Designing a nanobody against the PH domain of Opy1

Our target is a pleckstrin homology (PH) domain of Opy1, from the fission yeast Schizosaccharomyces pombe. The site combines a glutamate-rich helix, a small hydrophobic patch where that helix meets a strand, and arginines in nearby loops.

Here is the target: RVLKSGWLIKKGHATSTKKQLWAVLRRDQLSFYKDEKEYKTKFIFPTQDISAVAYYKEKSPKTFFLYLNEKIIRLIATSNEDAEEWVHVLRSTTG

And here is our starting nanobody: DVQLQASGGGSVQAGGSLRLSCVASQNISDETLSGWYRQVPGSQRERVALIFNGIANYAGSVEGRFTISRDNAKNSIYLQMNNLKPEDSAVYYCRADLGRGYWGQGTQVTVSS

Modelled complex:
Amino acid sequence: RVLKSGWLIKKGHATSTKKQLWAVLRRDQLSFYKDEKEYKTKFIFPTQDISAVAYYKEKSPKTFFLYLNEKIIRLIATSNEDAEEWVHVLRSTTG
Amino acid sequence: DVQLQASGGGSVQAGGSLRLSCVASQNISDETLSGWYRQVPGSQRERVALIFNGIANYAGSVEGRFTISRDNAKNSIYLQMNNLKPEDSAVYYCRADLGRGYWGQGTQVTVSS
């Protein structure tokens, strides 16, 4: 069951590269696909591996971070509202 | 197509209360991300409250005064607004994720001193 889906930009922490990906959150995993068809998976993270979800500073309110055990994923939502909604759903799912 | 119909706004004196309602044209559940936002002309729309899986969050400026709730049987999302302040004056928009995000048309809340 899909809890939330939508476009997110994944930005490399050490690089200027950005990838726009179709994100799909289910209760047990967060998956990133090339597009809405969901047949080409780019990344999959079990929700249990997400230890924290944090907002970026007020100057970049569309940006949030996923804290995984060994890395930090920077994500940019399409709007401030979408970022707040992603953060709330992710925090409410990963506990 | 999904419609969200917001109502319950109005004019009230500071310290008063209002209850906003939002009716969805499709079924909602505990796993339907739902919320209320507000906007003052010339400003960005801001989060007031979100609810998902029975867990709510609130903007700091309204915490303790506003309560979001949902009645799935009535396809309705509510915002109980107590101890209203002039700073709460805005157009209030409901929000629901039903495959994609939808917005209500808004309802005006005006709080006078």

All the structures are computed, and the effect of each replacement is inferred from how a model judges the interface, with nothing measured. Numbering runs sequentially along each chain, without an antibody scheme. Replacements are always in the binder, and each candidate is compared with its parent, the best design so far.

1. We begin with S29R+I55R. In CDR1, S29 hydrogen-bonds to target R1; in CDR2, I55 rests against target H88 and S92, with a backbone hydrogen bond to H88. The pair is predicted to be damaging. No reliable pose emerges, and we cannot separate the effects of the two arginines.

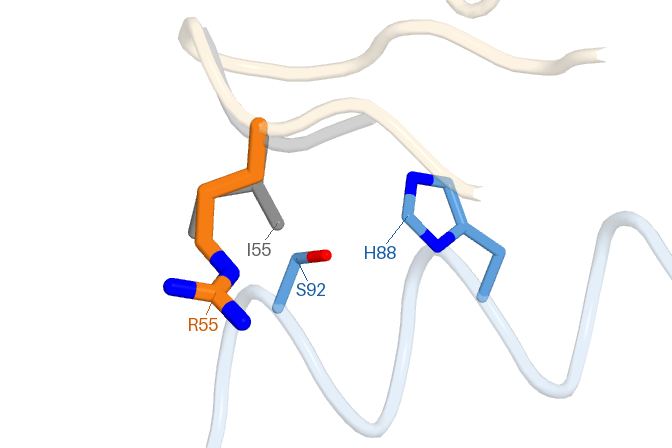
I55R overlaid on the parent's pose near target H88 and S92, with the old side chain gray, the new one orange and target residues blue. The close-ups each come from a single predicted structure, whose polar contacts are dashed; only those that persist from model to model count as bonds in the text.

2. Now take E31D. This CDR1 glutamate forms salt bridges with target R1 and R27 and touches target L3. The predicted effect is strongly negative, and the binder's placement becomes uncertain. Aspartate keeps the charge, so its shorter reach may be the problem in this parent.

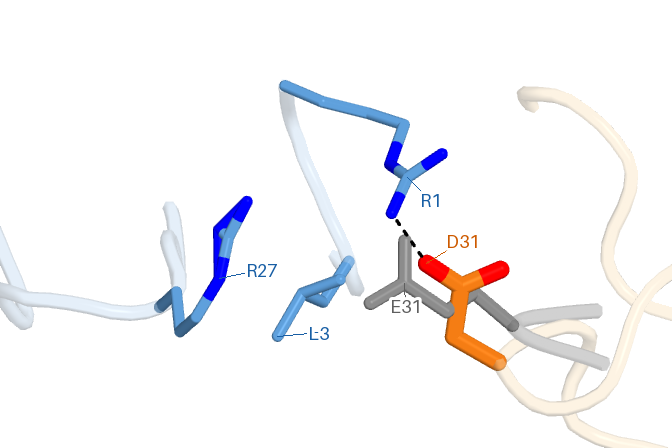
E31D beside target R1, L3 and R27.

3. L33P changes a CDR1 leucine lying against target E85 and V89. It comes out far behind in the prediction, with no dependable pose. Proline probably sacrifices leucine's packing and may also distort the backbone.

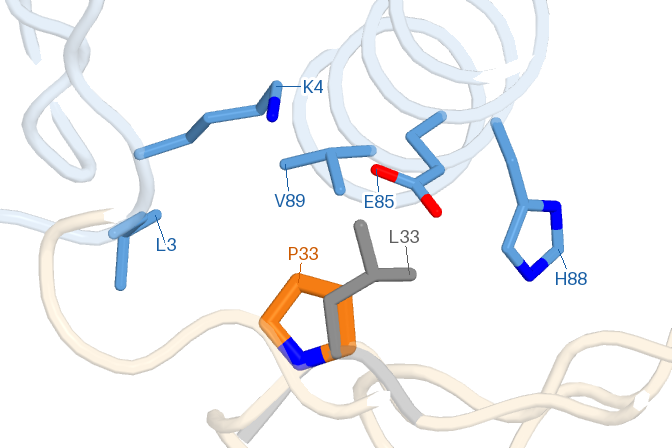
L33P superimposed on the parent's pose, near target E85 and V89.

4. Consider F52L+I55S, both in CDR2. F52 covers target L3, V89 and S92, while I55 meets target H88 and S92. This is expected to hurt badly. We have no trustworthy new contacts, but two smaller side chains plausibly leave the hydrophobic patch poorly covered.

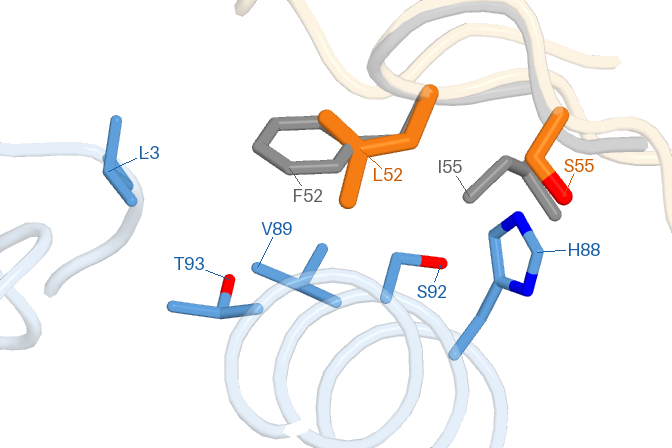
F52L+I55S laid over the parent's pose, with target L3, H88, V89 and S92.

5. With L33K we return to the leucine against target E85 and V89. Binding is predicted to weaken sharply, and the pose is unresolved. You might expect lysine to pair with the glutamate, but this result, like the proline one, suggests that leucine's nonpolar packing matters here.

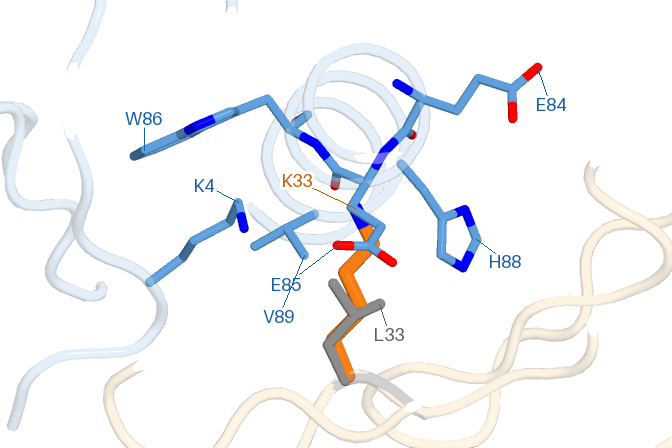
L33K on the parent's pose, near target K4, E85 and V89.

6. I55R+L98I changes the isoleucine at target H88 and S92, plus a CDR3 leucine with no consistent target contact. The candidate comes out behind in the prediction and lacks a clear pose. Both candidates carrying I55R have lost, which casts suspicion on it without isolating it.

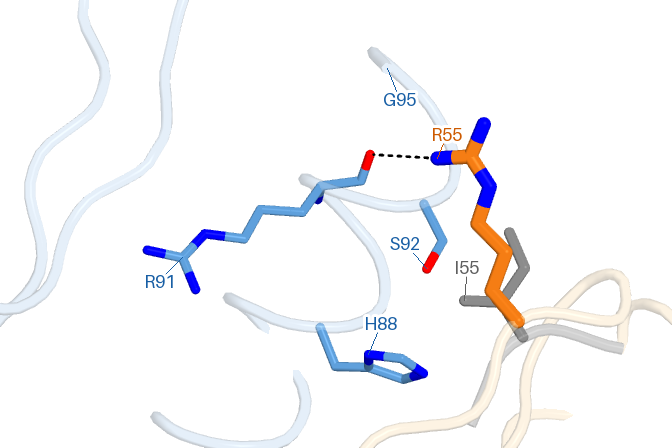
I55R near target H88, R91 and S92.

7. Next comes F52V+R95K. F52 sits over target L3, V89 and S92, and R95 in CDR3 leans on target E85 in a salt bridge. The predicted effect is negative, with no settled geometry. Lost aromatic surface, lysine's different reach, or both could be responsible.

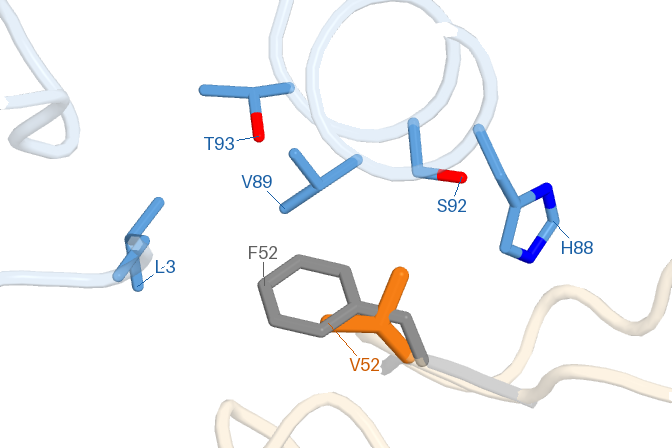
F52V among target L3, V89 and S92.

8. In N53D+D97Y, the CDR2 asparagine has no stable partner, while the CDR3 aspartate makes a salt bridge with target K4. Together the replacements are predicted to be advantageous, and this becomes the parent. D53 now pairs with target R27. Y97 lies against target L3 and K4 and hydrogen-bonds to target S5, including its backbone. These gains apparently outweigh losing the old bridge and binder L33's contact with target V89, though neither replacement can claim sole credit.

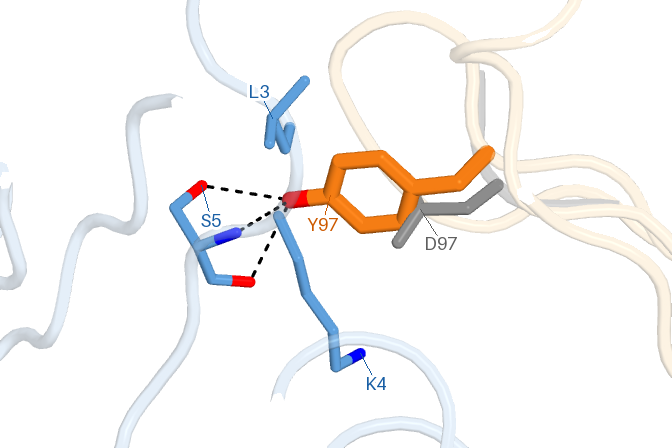
D97Y alongside target L3, K4 and S5.

9. S29P+I51F alters two marginal contacts: S29 now only grazes target R1, and I51 in CDR2 hardly reaches target H88. The pair is predicted to be very damaging, leaving no credible pose. Such faint contacts explain little; perhaps the binder's own loop shapes are disturbed.

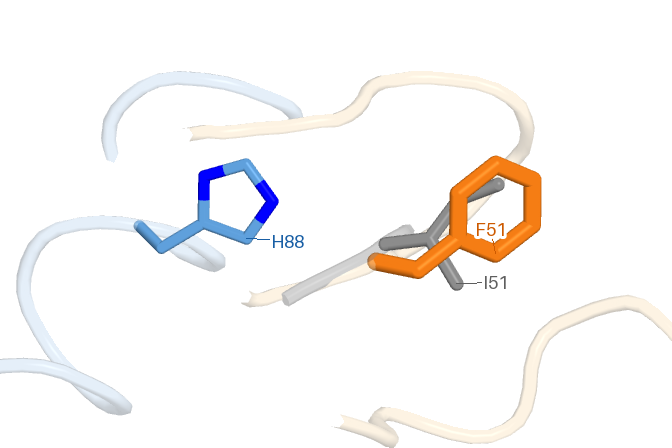
I51F near target H88.

10. What about E31R+I55V? E31 bridges to target R1 and R27, and I55 contacts target H88 and S92. The candidate falls far behind in the prediction and cannot be placed reliably. Reversing a charge beside two arginines is the likely cause, although valine may contribute.

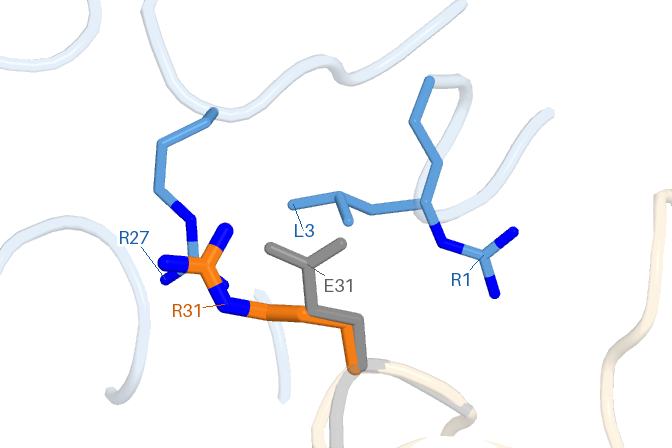
E31R overlaid on the parent's pose, facing target R1, L3 and R27.

11. Now we combine S29R+E31D. The serine brushes target R1, and the glutamate contacts target R1, L3 and R27. This is predicted to strengthen binding, and both replacements carry forward. D31 keeps the salt bridges and nestles against target R1 and L3, while R29 lies against target R1 despite their like charges. Binder I55 loses its packing with target S92, and binder N57 its hydrogen bond to target H88. Remember that E31D alone fared badly: R29, or the D53 and Y97 acquired since, may let the shorter acid fit.

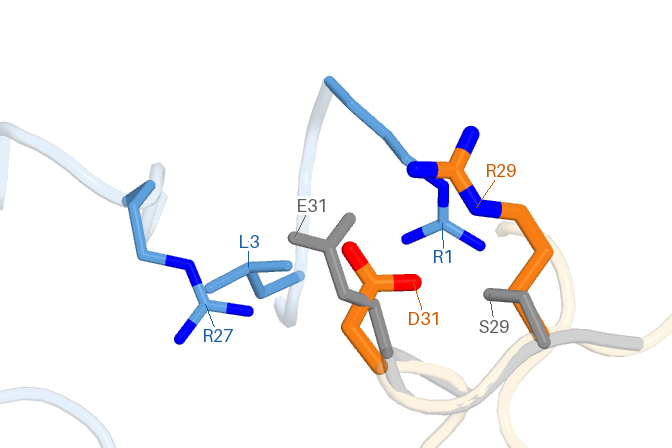
S29R+E31D with target R1, L3 and R27.

12. L50F+I51Y enlarges neighbors in CDR2, where L50 presses on target E85 and H88, and I51 skims H88. The predicted effect is strongly negative. F50 keeps the same partners, but Y51 finds no steady one. Binder L33 and Y97 gain contacts with target K4, while L33 loses target E85 and binder D31 stops packing against target R1. The extra bulk may shift the interface.

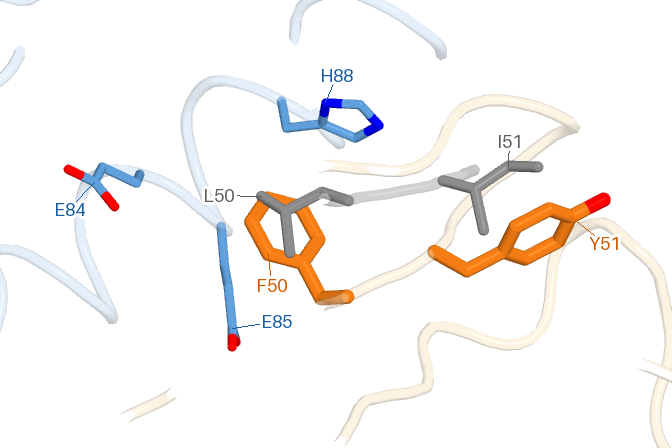
L50F+I51Y beside target E84, E85 and H88.

13. D31Q+R95K changes the residues that form salt bridges with target R1 and R27, and with target E85, respectively. It is expected to hurt considerably, and no firm pose results. Neutralizing position 31 is a plausible cause, but the lysine could share the blame.

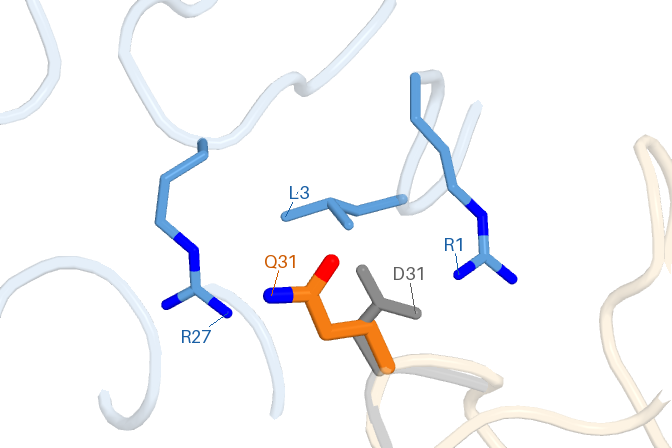
D31Q near target R1, L3 and R27.

14. T32N replaces a CDR1 threonine that scarcely meets target R1. It is expected to help, and gives us a new parent. N32 is just as peripheral, but binder N57 regains its hydrogen bond to target H88. Local contacts don't explain the gain, so the effect may be indirect.

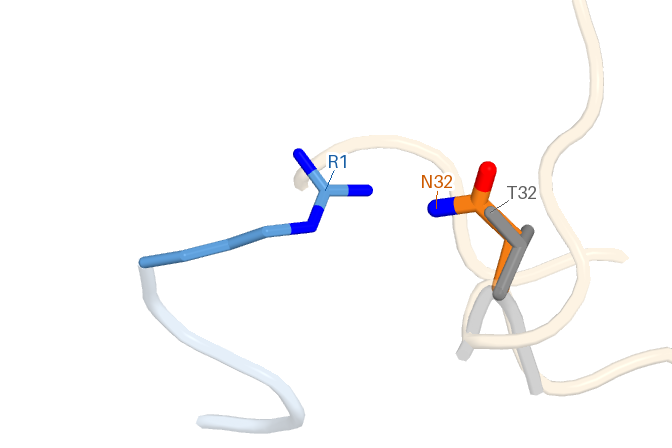
T32N next to target R1.

15. In D31Q+F52W, we change the aspartate at target R1 and L3, and the ring over target L3, V89 and S92. Binding is predicted to weaken greatly, with the pose in doubt. The missing charge may matter again, or tryptophan may be too large for the patch.

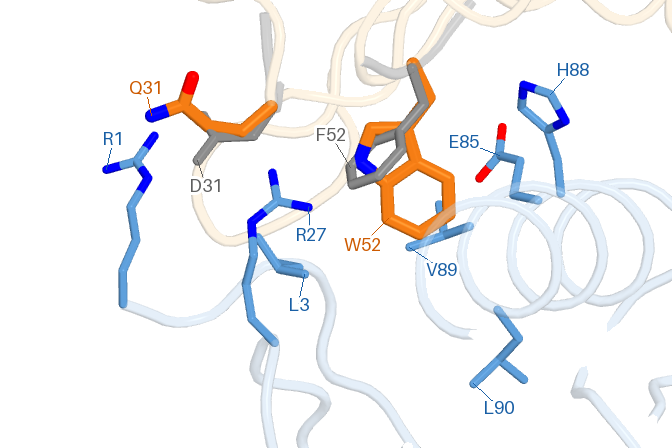
D31Q+F52W superimposed on the parent's pose, with target R1, L3, R27 and V89.

16. R29W+D53E changes the arginine lying along target R1 and the aspartate paired with target R27. This is predicted to be highly damaging. Without a convincing pose, we can only guess whether the bulky ring or the longer acid fits poorly.

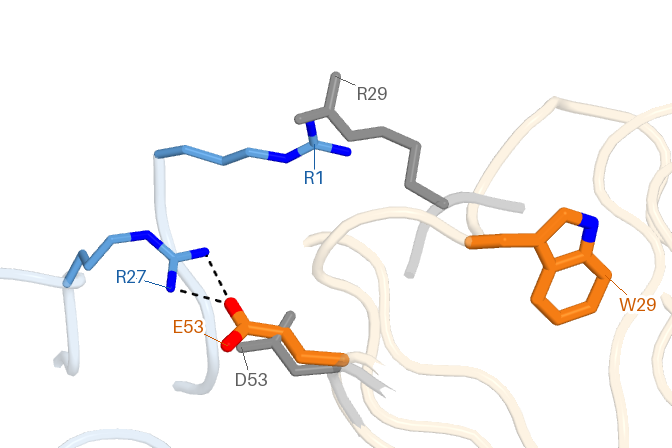
R29W+D53E near target R1 and R27.

17. D31E restores the original glutamate, where aspartate touches target L3 and R1 and forms a salt bridge with R1. It comes out behind in the prediction. E31 still touches L3 but bridges to target R27 instead, and binder R29 loses its packing against R1. With this parent, the shorter acid seems to organize the contacts around R1 better.

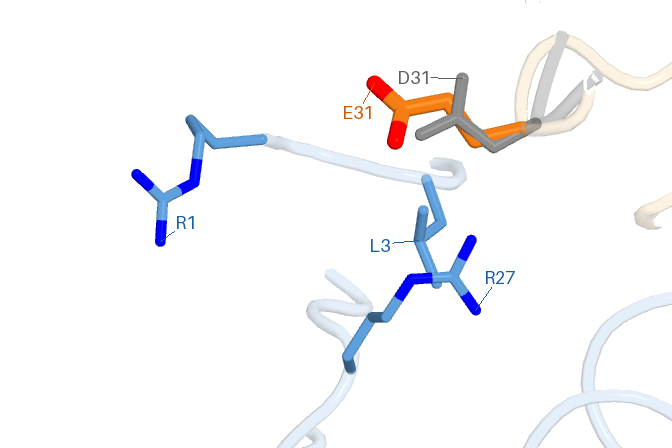
D31E among target R1, L3 and R27.

18. A56G removes the methyl group from a CDR2 alanine in glancing contact with target H88. The predicted effect is negative. G56 stays marginal, but binder N57 loses its hydrogen bond to H88, perhaps because glycine loosens the backbone next door.

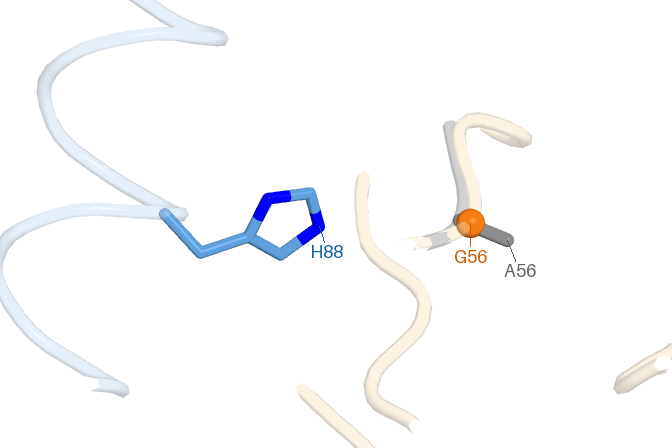
A56G beside target H88.

So our best design is candidate 14, carrying S29R+E31D+T32N+N53D+D97Y. It comes out far ahead of the start in the prediction, although confidence in its modelled interface is only moderate.

Its sequence is: DVQLQASGGGSVQAGGSLRLSCVASQNIRDDNLSGWYRQVPGSQRERVALIFDGIANYAGSVEGRFTISRDNAKNSIYLQMNNLKPEDSAVYYCRAYLGRGYWGQGTQVTVSS

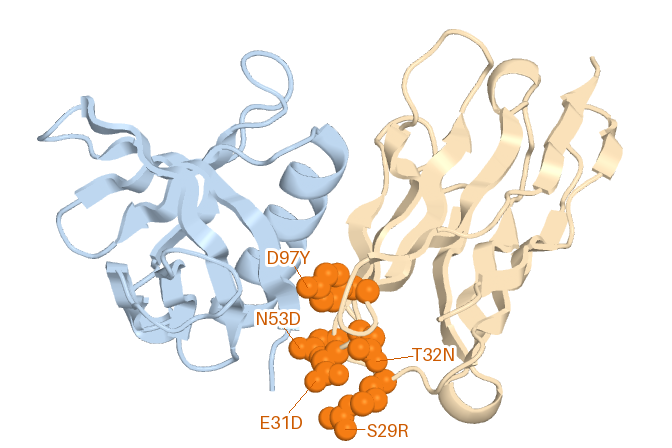
The final complex, with the target pale blue, the binder pale orange and side chains that differ from the start as orange spheres.

What does this target want? The predictions favor a nonpolar center, with binder L33, L50, F52 and I55 covering target L3 and the helix from E85 to S92. Beside it, binder R45, R47 and R95 pair with target E81, E84 and E85, while binder Y37 and N57 hydrogen-bond to target E85 and H88. Of these polar residues, only R95 is ever varied.

They also favor acids at binder positions 31 and 53 facing target R1 and R27, and a tyrosine at 97 along the target's L3 to S5 strand, though 53 and 97 are only introduced together. The better acid at 31 depends on context: here it is aspartate, accompanied by R29 and N32.

The predictions argue against proline or lysine at binder position 33 and glycine at 56. More tentatively, since the evidence comes from paired replacements, they discourage removing the charge at 31, resizing F52, enlarging 50 and 51, and placing arginine at 55 or lysine at 95.